# Side-chain swaps in a nanobody directed at a single-stranded DNA-binding protein

The target was a single-stranded DNA-binding protein, possibly just one domain of it, from a Deltaproteobacteria bacterium.

Target sequence: MNRVFMTGKVEAKPQIVYTPRGDKFMLFPLRVGEGDFLIDVECQGDPSVPYPDAAPGRSVMVSGMLIRKKLRSREIVKLKAHKIFWMEE

The site lay mostly on β-strands and their adjoining loops. The binder was a nanobody, with three variable loops (CDR1 to CDR3) on a supporting framework.

Starting design: QVQLVESGGGSVQAGGSLRLSCAASGNIDSIYTMGWFRQAPGKEREGVAALLLVDGSAYYADSVKGRFTVSLDNAKNTVYLQMNSLKPEDTALYYCAAITSSSSIPALLKPSYAYWGQGTQVTVSA

Predicted starting complex, target first:
Amino acid sequence: MNRVFMTGKVEAKPQIVYTPRGDKFMLFPLRVGEGDFLIDVECQGDPSVPYPDAAPGRSVMVSGMLIRKKLRSREIVKLKAHKIFWMEE
Amino acid sequence: QVQLVESGGGSVQAGGSLRLSCAASGNIDSIYTMGWFRQAPGKEREGVAALLLVDGSAYYADSVKGRFTVSLDNAKNTVYLQMNSLKPEDTALYYCAAITSSSSIPALLKPSYAYWGQGTQVTVSA
Repeated sequence: MNRVFMTGKVEAKPQIVYTPRGDKFMLFPLRVGEGDFLIDVECQGDPSVPYPDAAPGRSVMVSGMLIRKKLRSREIVKLKAHKIFWMEE
Repeated sequence: QVQLVESGGGSVQAGGSLRLSCAASGNIDSIYTMGWFRQAPGKEREGVAALLLVDGSAYYADSVKGRFTVSLDNAKNTVYLQMNSLKPEDTALYYCAAITSSSSIPALLKPSYAYWGQGTQVTVSA
């Protein structure tokens, strides 16, 4: 099982982007509170559901899984979000 | 230290195609993401496309999806932006940029990019 729950703050304004196949994603860096580190969050969207316009500093909890990708000396870890809980500011 | 040099800009009629090149040199093994940005007169610089080098994932802005393709030639350390079905609103100065942090946001966020080229002009006439 690969399931994590992380709370933190949006470090930079989320961006809506598209893959070559036309899949819609929301991407943003999450600053995780207890560990004080950044992790890239990617959330594949339903095209019929609008994403909230979150400002940097917005508190969130993200449920999802960690994905490690490695090529030679390059290594990244992404948080592939299943659900994002936008907290009240 | 990373140096980026763009080329391939020019003038083309609407509906035409251009391919931009971005040659990377220096500490290229530190690059996690290559991105393309553009800036039209009087507008903010905006992200167009990004390529995550670790797995080849590509992401595009809504305004160019389905028309632009980013790709990499590892042997030449060169990233390309193939621009098809060009429109007059694609007219801009196009910049190549690189992220060298493992906290890579393959997003089209300008502040994430540490290294920038000088830009190459693309002009699309009606």

Residues are numbered sequentially along each chain, not by an antibody scheme. At the outset, CDR1 lay against target Arg74 to Ile76. CDR2 reached from target Lys69 to Leu71 across Glu42 to Val17, Thr19 and Pro20. The neighbouring framework met target Tyr18, and CDR3 met target Gln15, Val17 and Leu27.

All structures were computed, as was every verdict on whether binding rose, fell or held; nothing was measured. Each trial made its swaps in the current lead, the best design up to that point, and was compared with it.

Trial 1. In the p.Ala58Lys/p.Pro106Gln variant, predicted recognition of the target was far poorer than in the starting design. Ala58 in CDR2 had rested on target Pro20, and Pro106 in CDR3 on target Leu27. The variant had no reliable placement on the target. Long polar side chains may have suited these nonpolar contacts badly, but the two effects could not be separated.

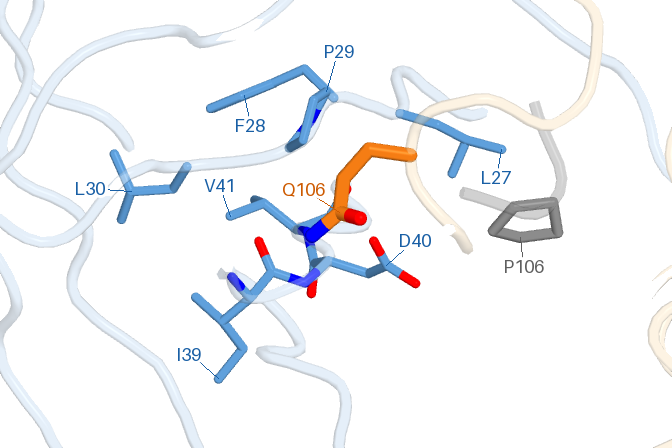
The p.Pro106Gln swap on the earlier pose, near target Leu27, Pro29 and Asp40, with the old side chain in gray, the new one in orange and target residues in blue. Here and below, any dashes link polar atoms that lie close in one sampled model; the discussion ignores those that don't recur across predictions.

Trial 2. According to the prediction, p.Leu108Asn made the binder much worse at holding the target. Leu108 in CDR3 had hydrogen-bonded through its backbone to target Gln15 and laid its side chain on target Val17. With asparagine, no dependable binding mode emerged. Asparagine offers the same backbone groups, so the likely loss was the hydrophobic contact with the valine.

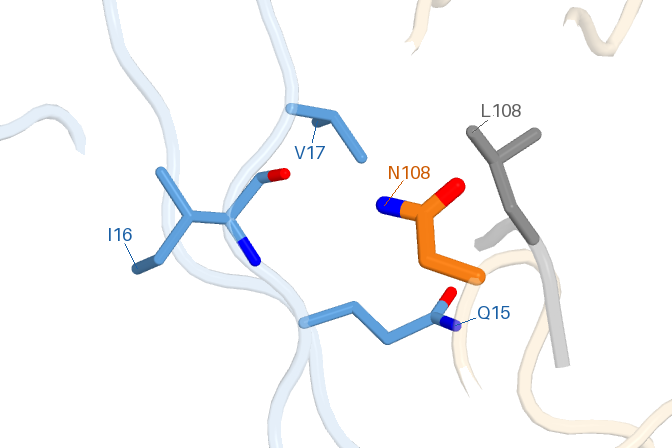
The p.Leu108Asn swap on the earlier pose, beside target Gln15, Ile16 and Val17.

Trial 3. The p.Val54Met/p.Ala107Met pair appeared to impair predicted binding severely. Val54 in CDR2 had nestled among target Lys69, Lys70, Leu71 and Ile76, while Ala107 in CDR3 only grazed target Gln15 and Leu27. The modelled complex became uncertain. Methionine is longer and more flexible than either residue and may have fitted poorly at one or both positions.

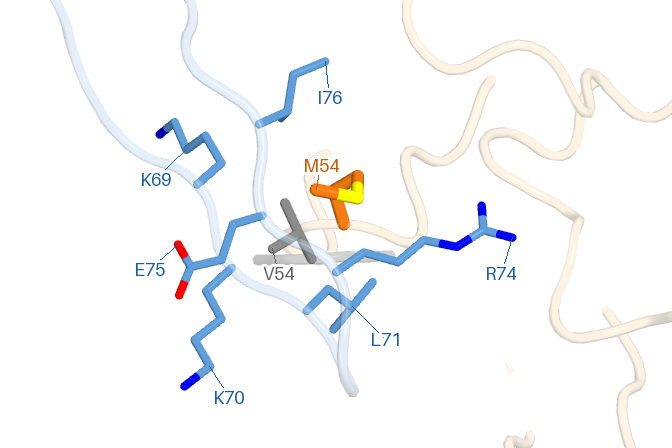
The p.Val54Met swap, with target Lys69, Lys70, Leu71 and Ile76.

Trial 4. Binding was computed for p.Ile105Leu/p.Leu109Arg, which helped it. In CDR3, Ile105 had hardly reached target Asp40, whereas Leu105 formed a backbone hydrogen bond to it and lay against both it and target Lys78. Arg109 kept the backbone bond to target Gln15, and its packing moved from that residue to target Ala12. Moving the branch point of residue 105 away from the backbone may have let the loop settle closer, though neither swap was tested alone. This variant became the current lead.

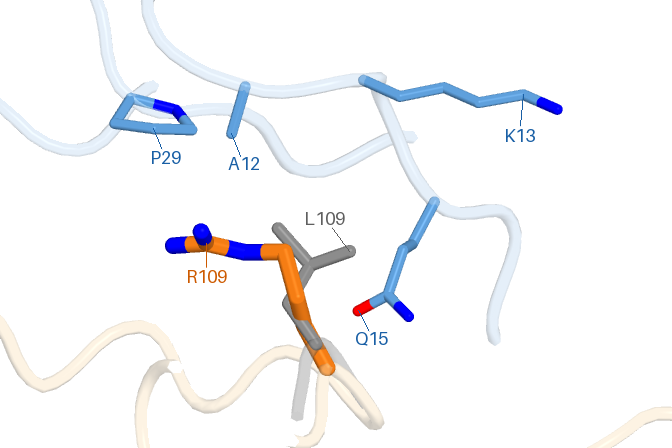
The p.Leu109Arg swap, with target Ala12, Lys13, Gln15 and Pro29.

Trial 5. Predicted binding under p.Leu53Ala/p.Leu105Met was essentially preserved. Residue 53 in CDR2 only brushed target Leu71 and Arg74, before and after. Met105 retained the backbone bond to target Asp40 but packed against target Pro29 instead of Asp40 and Lys78. Elsewhere, binder Ile28 lost its bond to target Arg74, binder Val54 its contact with target Leu71, and binder Asp55 its salt bridge to target Lys69. These contacts seemed dispensable or compensated, and the current lead was kept.

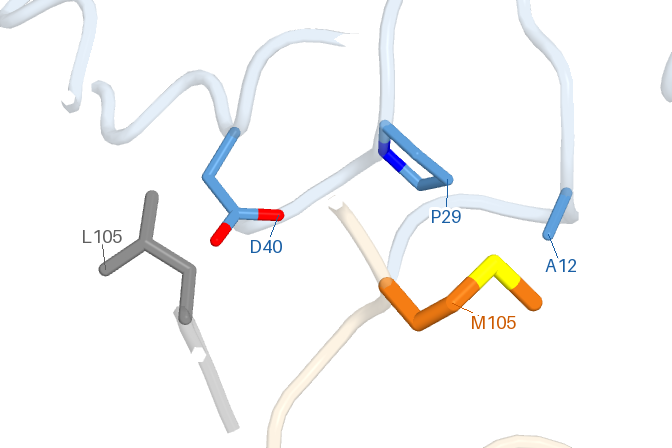
The p.Leu105Met swap, with the old binder laid onto the new pose near target Ala12, Pro29 and Asp40.

Trial 6. In the p.Leu53Ile/p.Tyr59Ser/p.Leu109Asn variant, named here by the starting residues and so replacing the current lead's Arg109, predicted recognition was far poorer. No credible pose was found. Binder Leu53 had been peripheral, and Arg109 had engaged target Ala12 and Gln15. Tyr59 in CDR2 had covered target Val17 and Thr19 while hydrogen-bonding to target Glu42. Serine has a hydroxyl but neither the ring nor the reach, making it a plausible but unproven cause.

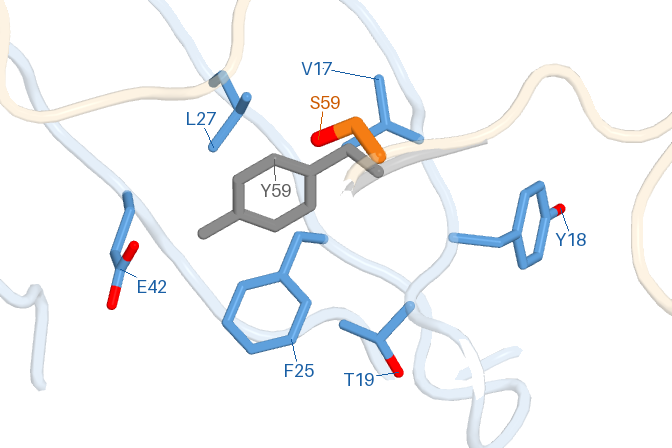
The p.Tyr59Ser swap on the earlier pose, with target Val17, Thr19, Leu27 and Glu42.

Trial 7. According to the prediction, p.Ile31Gln made the binder worse at holding the target. Ile31 in CDR1 had made a backbone hydrogen bond to target Arg74, while Gln31 kept no lasting contact. Binder Ile28 also lost its bond to that arginine, and binder Tyr32 came away from target Arg74 and Ile76. The isoleucine side chain probably helped hold the loop in a shape that presented its backbone to the target.

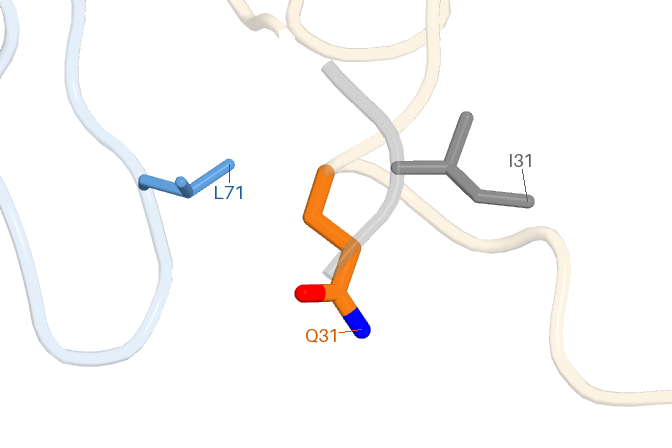
The p.Ile31Gln swap, near target Leu71.

Trial 8. The p.Ala58Asp/p.Tyr59Asn/p.Ser103His combination appeared to impair predicted binding greatly, leaving no trustworthy complex. It put a charge where binder Ala58 had met target Pro20, removed the ring over target Val17 and Thr19, and replaced a CDR3 serine that had hydrogen-bonded to target Asp40. Any of these could have contributed.

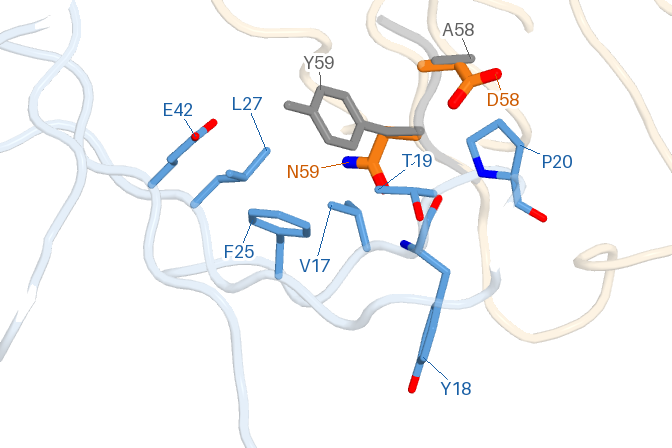
The p.Tyr59Asn and p.Ala58Asp swaps on the earlier pose, with target Val17, Thr19, Pro20 and Glu42.

Trial 9. Binding was computed for p.Val54Leu, which hurt it. Leu54 still touched target Lys69, Lys70 and Ile76, but gave up target Leu71 for Arg74 and Glu75, and binder Ile28 lost its backbone bond to target Arg74. One added carbon seemed enough to disturb the fit, suggesting that shape mattered here as well as hydrophobicity.

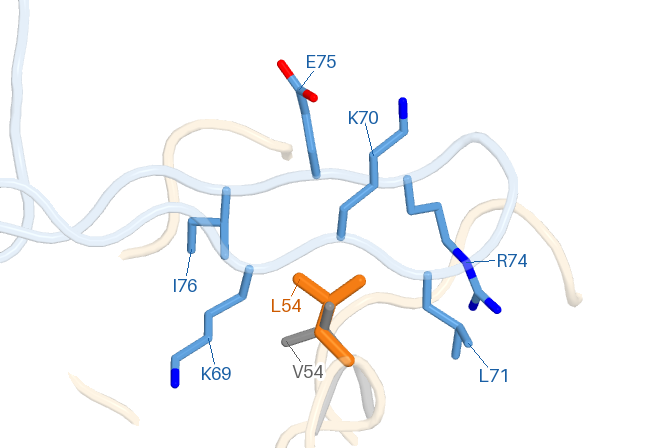
The p.Val54Leu swap, with target Lys69 to Leu71 and Arg74 to Ile76.

Trial 10. Predicted binding under p.Leu53Trp/p.Ser104Ile was badly impaired. Binder Leu53 had only skimmed target Leu71 and Arg74, while Ser104 in CDR3 had touched target Ile76 and bonded through its backbone to target Asp40. The variant could not be placed with confidence. Both swaps added bulk, so crowding at either position was a possible reason.

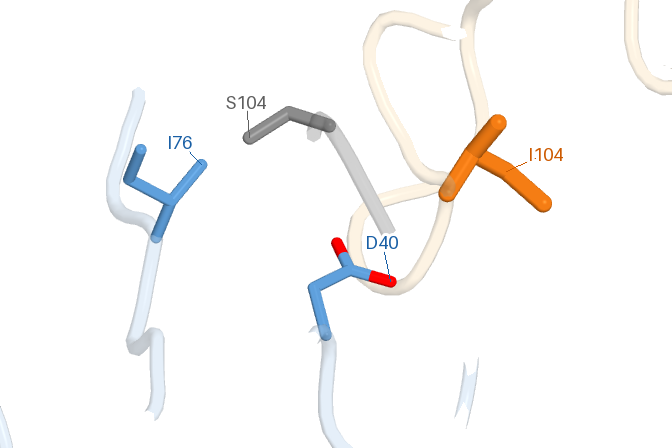
The p.Ser104Ile swap on the earlier pose, with target Asp40 and Ile76.

Trial 11. In the p.Tyr59Asn variant, predicted recognition was far poorer than in the current lead, and no convincing pose remained. Asparagine can form hydrogen bonds, but it is probably too short to reach target Glu42 and has no ring to lay on target Val17 and Thr19. This single swap was sufficient to account for trial 8, and it strengthened the suspicion about serine in trial 6.

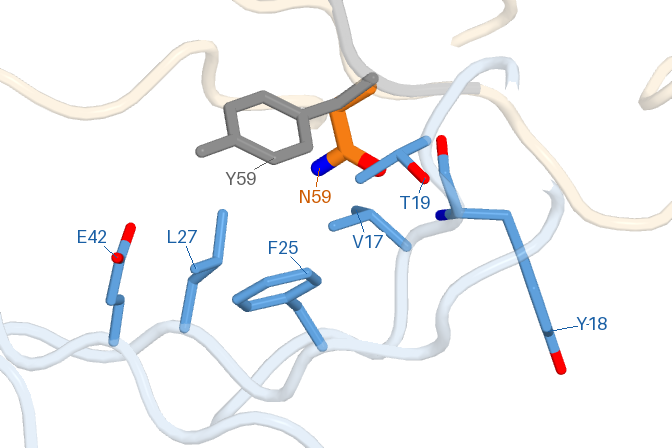
The p.Tyr59Asn swap on the earlier pose, with target Val17, Thr19, Phe25, Leu27 and Glu42.

Trial 12. According to the prediction, p.Tyr32Phe/p.Tyr59Asn/p.Leu108Thr made the binder much worse at holding the target. Binder Tyr32, which had lain on target Arg74, Glu75 and Ile76, lost its hydroxyl, and the residue over target Val17 at position 108 became smaller and more polar. The pose was again unresolved. Because p.Tyr59Asn did as much alone, little could be learned about its companions.

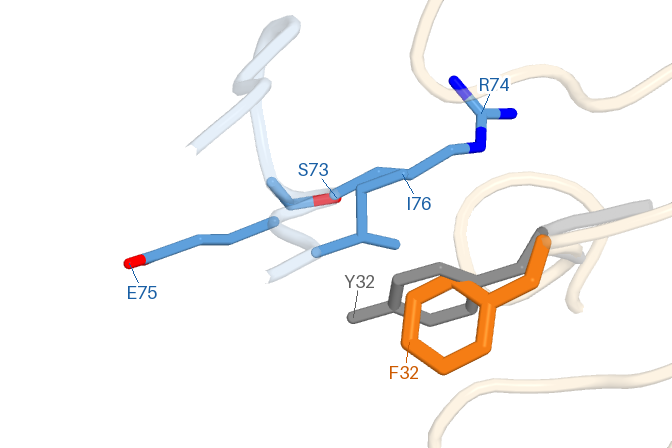
The p.Tyr32Phe swap on the earlier pose, with target Ser73 to Ile76.

Trial 13. The p.Ala58Ile/p.Ser103Asn/p.Pro106Gly combination appeared to improve predicted binding. Ile58 stayed on target Pro20, offering it more nonpolar surface. Asn103 gave up the serine's hydrogen bond to target Asp40, and Gly106 was as marginal a contact as the proline had become. Binder Tyr59 gained contact with target Leu27, while binder Asp55 lost its salt bridge to target Lys69 and came close to the like-charged target Glu42. Better packing may have outweighed the polar losses, but no single swap could be credited. All three were carried forward.

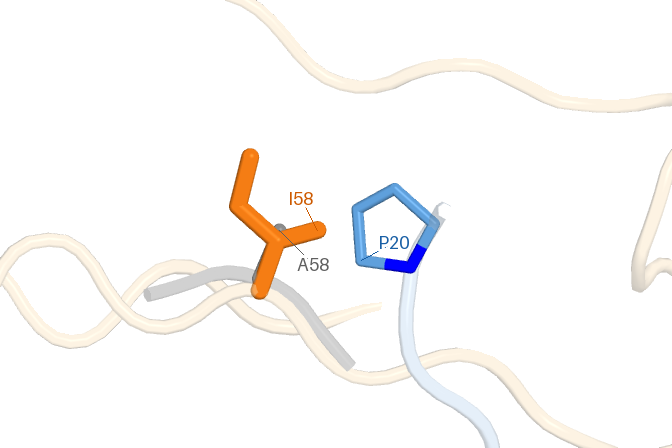
The p.Ala58Ile swap, beside target Pro20.

Trial 14. Binding was computed for p.Ile31Leu/p.Leu52Asn, which hurt it greatly. Binder Ile31 had bonded through its backbone to target Arg74, and Leu52 in CDR2 had scarcely touched target Lys78. No well-defined complex resulted. The old contacts did not explain so large a loss, although either side chain may have supported the shape of its loop.

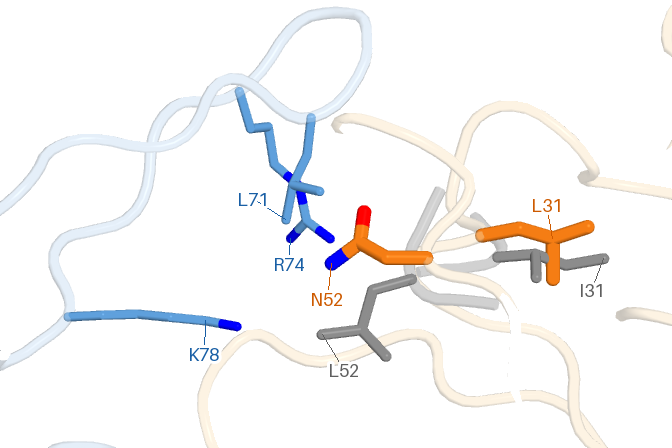
The p.Ile31Leu and p.Leu52Asn swaps, with target Leu71, Arg74 and Lys78.

Trial 15. Predicted binding under p.Ser57Glu was improved. Like the serine before it, Glu57 in CDR2 made only glancing contact with target Lys78. Its neighbours changed more: binder Val54 gained contact with target Glu75, and binder Asp55 moved from target Lys69 to Ile76 and Lys78. Negative charge near the lysine may have been favourable, but no direct bond from Glu57 explained the gain. The variant became the current lead.

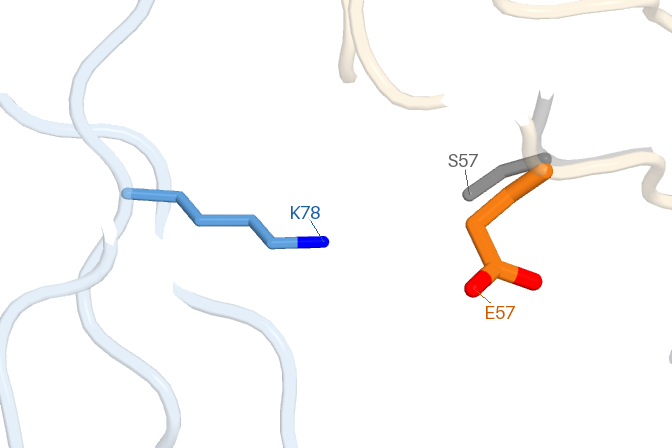
The p.Ser57Glu swap, near target Lys78.

Trial 16. In the p.Asp29Gln/p.Asp55Glu/p.Glu57Tyr variant, predicted recognition was far poorer than in the current lead. Gln29 in CDR1 kept the backbone bond to target Arg74 and added a side-chain bond. Glu55 kept the aspartate's salt bridge to target Lys78 but now lay near the like-charged target Asp40. Tyr57 spread over target Val17, Thr19 and Leu27 and bonded to target Glu42 and Lys69. The binder shifted, and its Tyr59 lost target Thr19, Leu27 and Glu42. The new tyrosine seemed to displace the old one, and the added contacts did not make up for the change.

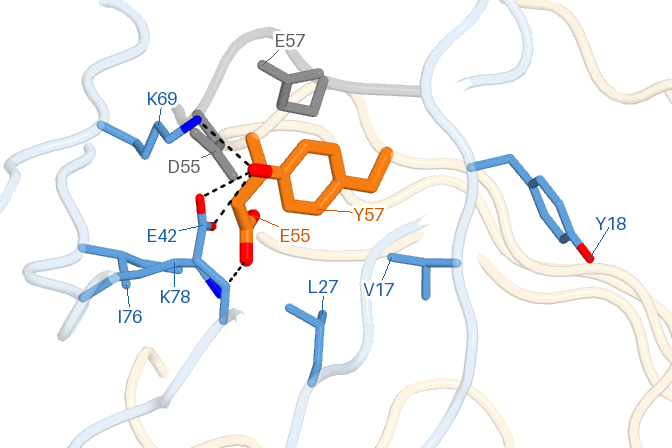
The p.Asp55Glu and p.Glu57Tyr swaps, with target Val17, Leu27, Glu42, Lys69 and Lys78.

Trial 17. According to the prediction, p.Val54Tyr/p.Asp55Trp made the binder much worse at holding the target. Binder Val54 had fitted between target Lys69 to Leu71 and Arg74 to Ile76, with binder Asp55 against target Ile76 and paired with Lys78. The variant found no secure seat. Two large rings probably overfilled this region, and the charge partner for the lysine was gone as well.

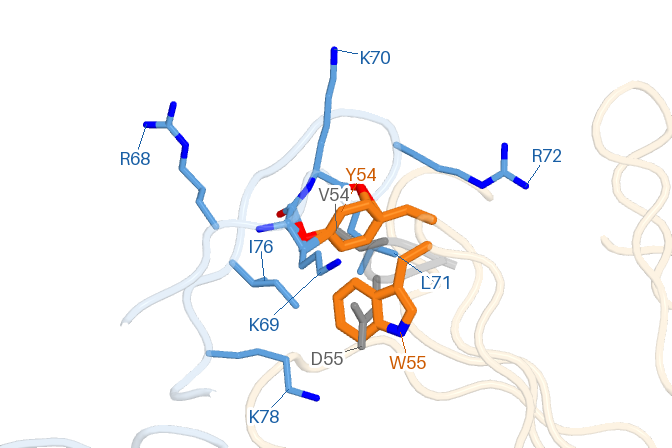
The p.Val54Tyr and p.Asp55Trp swaps, with target Lys69, Leu71, Ile76 and Lys78.

Trial 18. The p.Tyr32Asp swap appeared to impair predicted binding severely. Binder Tyr32 had lain on target Arg74 and Ile76, whereas Asp32 formed a salt bridge with that arginine and touched target Leu71. The binder slid toward target Arg72, its Asp29 and Ile31 lost their backbone bonds to target Arg74, and its Val54 left target Lys69. An ion pair was apparently a poor substitute for a ring that helped position the loop.

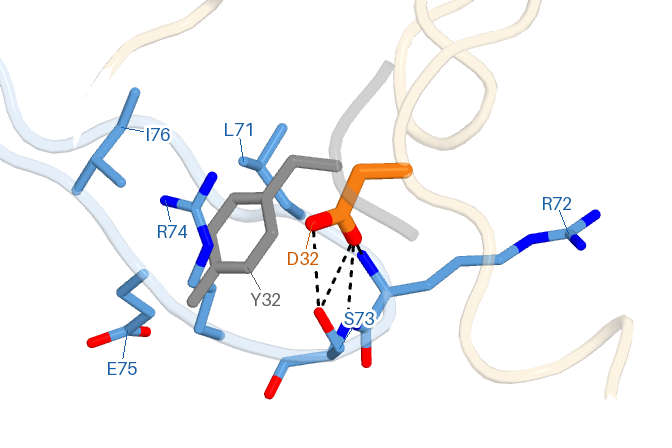
The p.Tyr32Asp swap, with target Leu71, Arg72, Arg74 and Ile76.

Trial 19. Binding was computed for p.Ser30Asp/p.Leu53Val/p.Arg109Glu, which hurt it greatly. Binder Ser30 and Leu53 had been at the fringe, near target Arg74 and Leu71 respectively. Binder Arg109 had lain on target Ala12 and Gln15, bonding to Gln15 and to the backbone of target Lys13. No reliable pose survived. Glutamate cannot donate a side-chain hydrogen bond as arginine does, but leucine had been tolerated here without one, so the reversed charge or the other swaps may have mattered more.

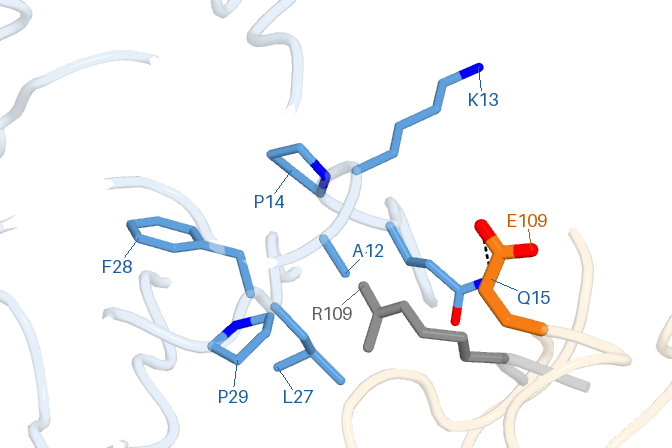
The p.Arg109Glu swap, with target Ala12, Lys13, Pro14 and Gln15.

The best design overall was that of trial 15, carrying p.Ser57Glu/p.Ala58Ile/p.Ser103Asn/p.Ile105Leu/p.Pro106Gly/p.Leu109Arg. It was predicted to bind far better than the starting design, with a confidently modelled interface.

Final design: QVQLVESGGGSVQAGGSLRLSCAASGNIDSIYTMGWFRQAPGKEREGVAALLLVDGEIYYADSVKGRFTVSLDNAKNTVYLQMNSLKPEDTALYYCAAITSSNSLGALRKPSYAYWGQGTQVTVSA

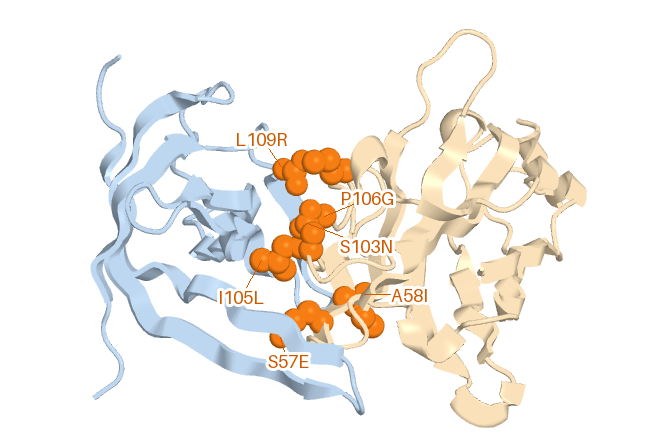
The whole final complex, with the target in pale blue, the binder in pale orange and the side chains that differ from the start as orange spheres.

Against this target, the predictions favoured tyrosine at binder position 59, covering target Val17, Thr19, Phe25 and Leu27 and bonding to Glu42. They favoured hydrophobic leucine at 108 over target Val17, compact valine at 54 between target Lys69 and Ile76, and isoleucine at 31 with tyrosine at 32 to hold CDR1 against target Arg74. Binder Tyr60, Asp62 and Lys65 also lay along target Tyr18 to Pro20 but were never varied.

Acidic glutamate was preferred to serine at binder position 57, near target Lys78. Isoleucine at 58 on target Pro20, leucine at 105 by target Asp40 and arginine at 109 by target Ala12 to Gln15 were favoured only in combinations. The predictions argued against small polar residues at 59 or 108, extra bulk at 54, and giving up well-seated packing for a new salt bridge or hydrogen bond that shifted the binder.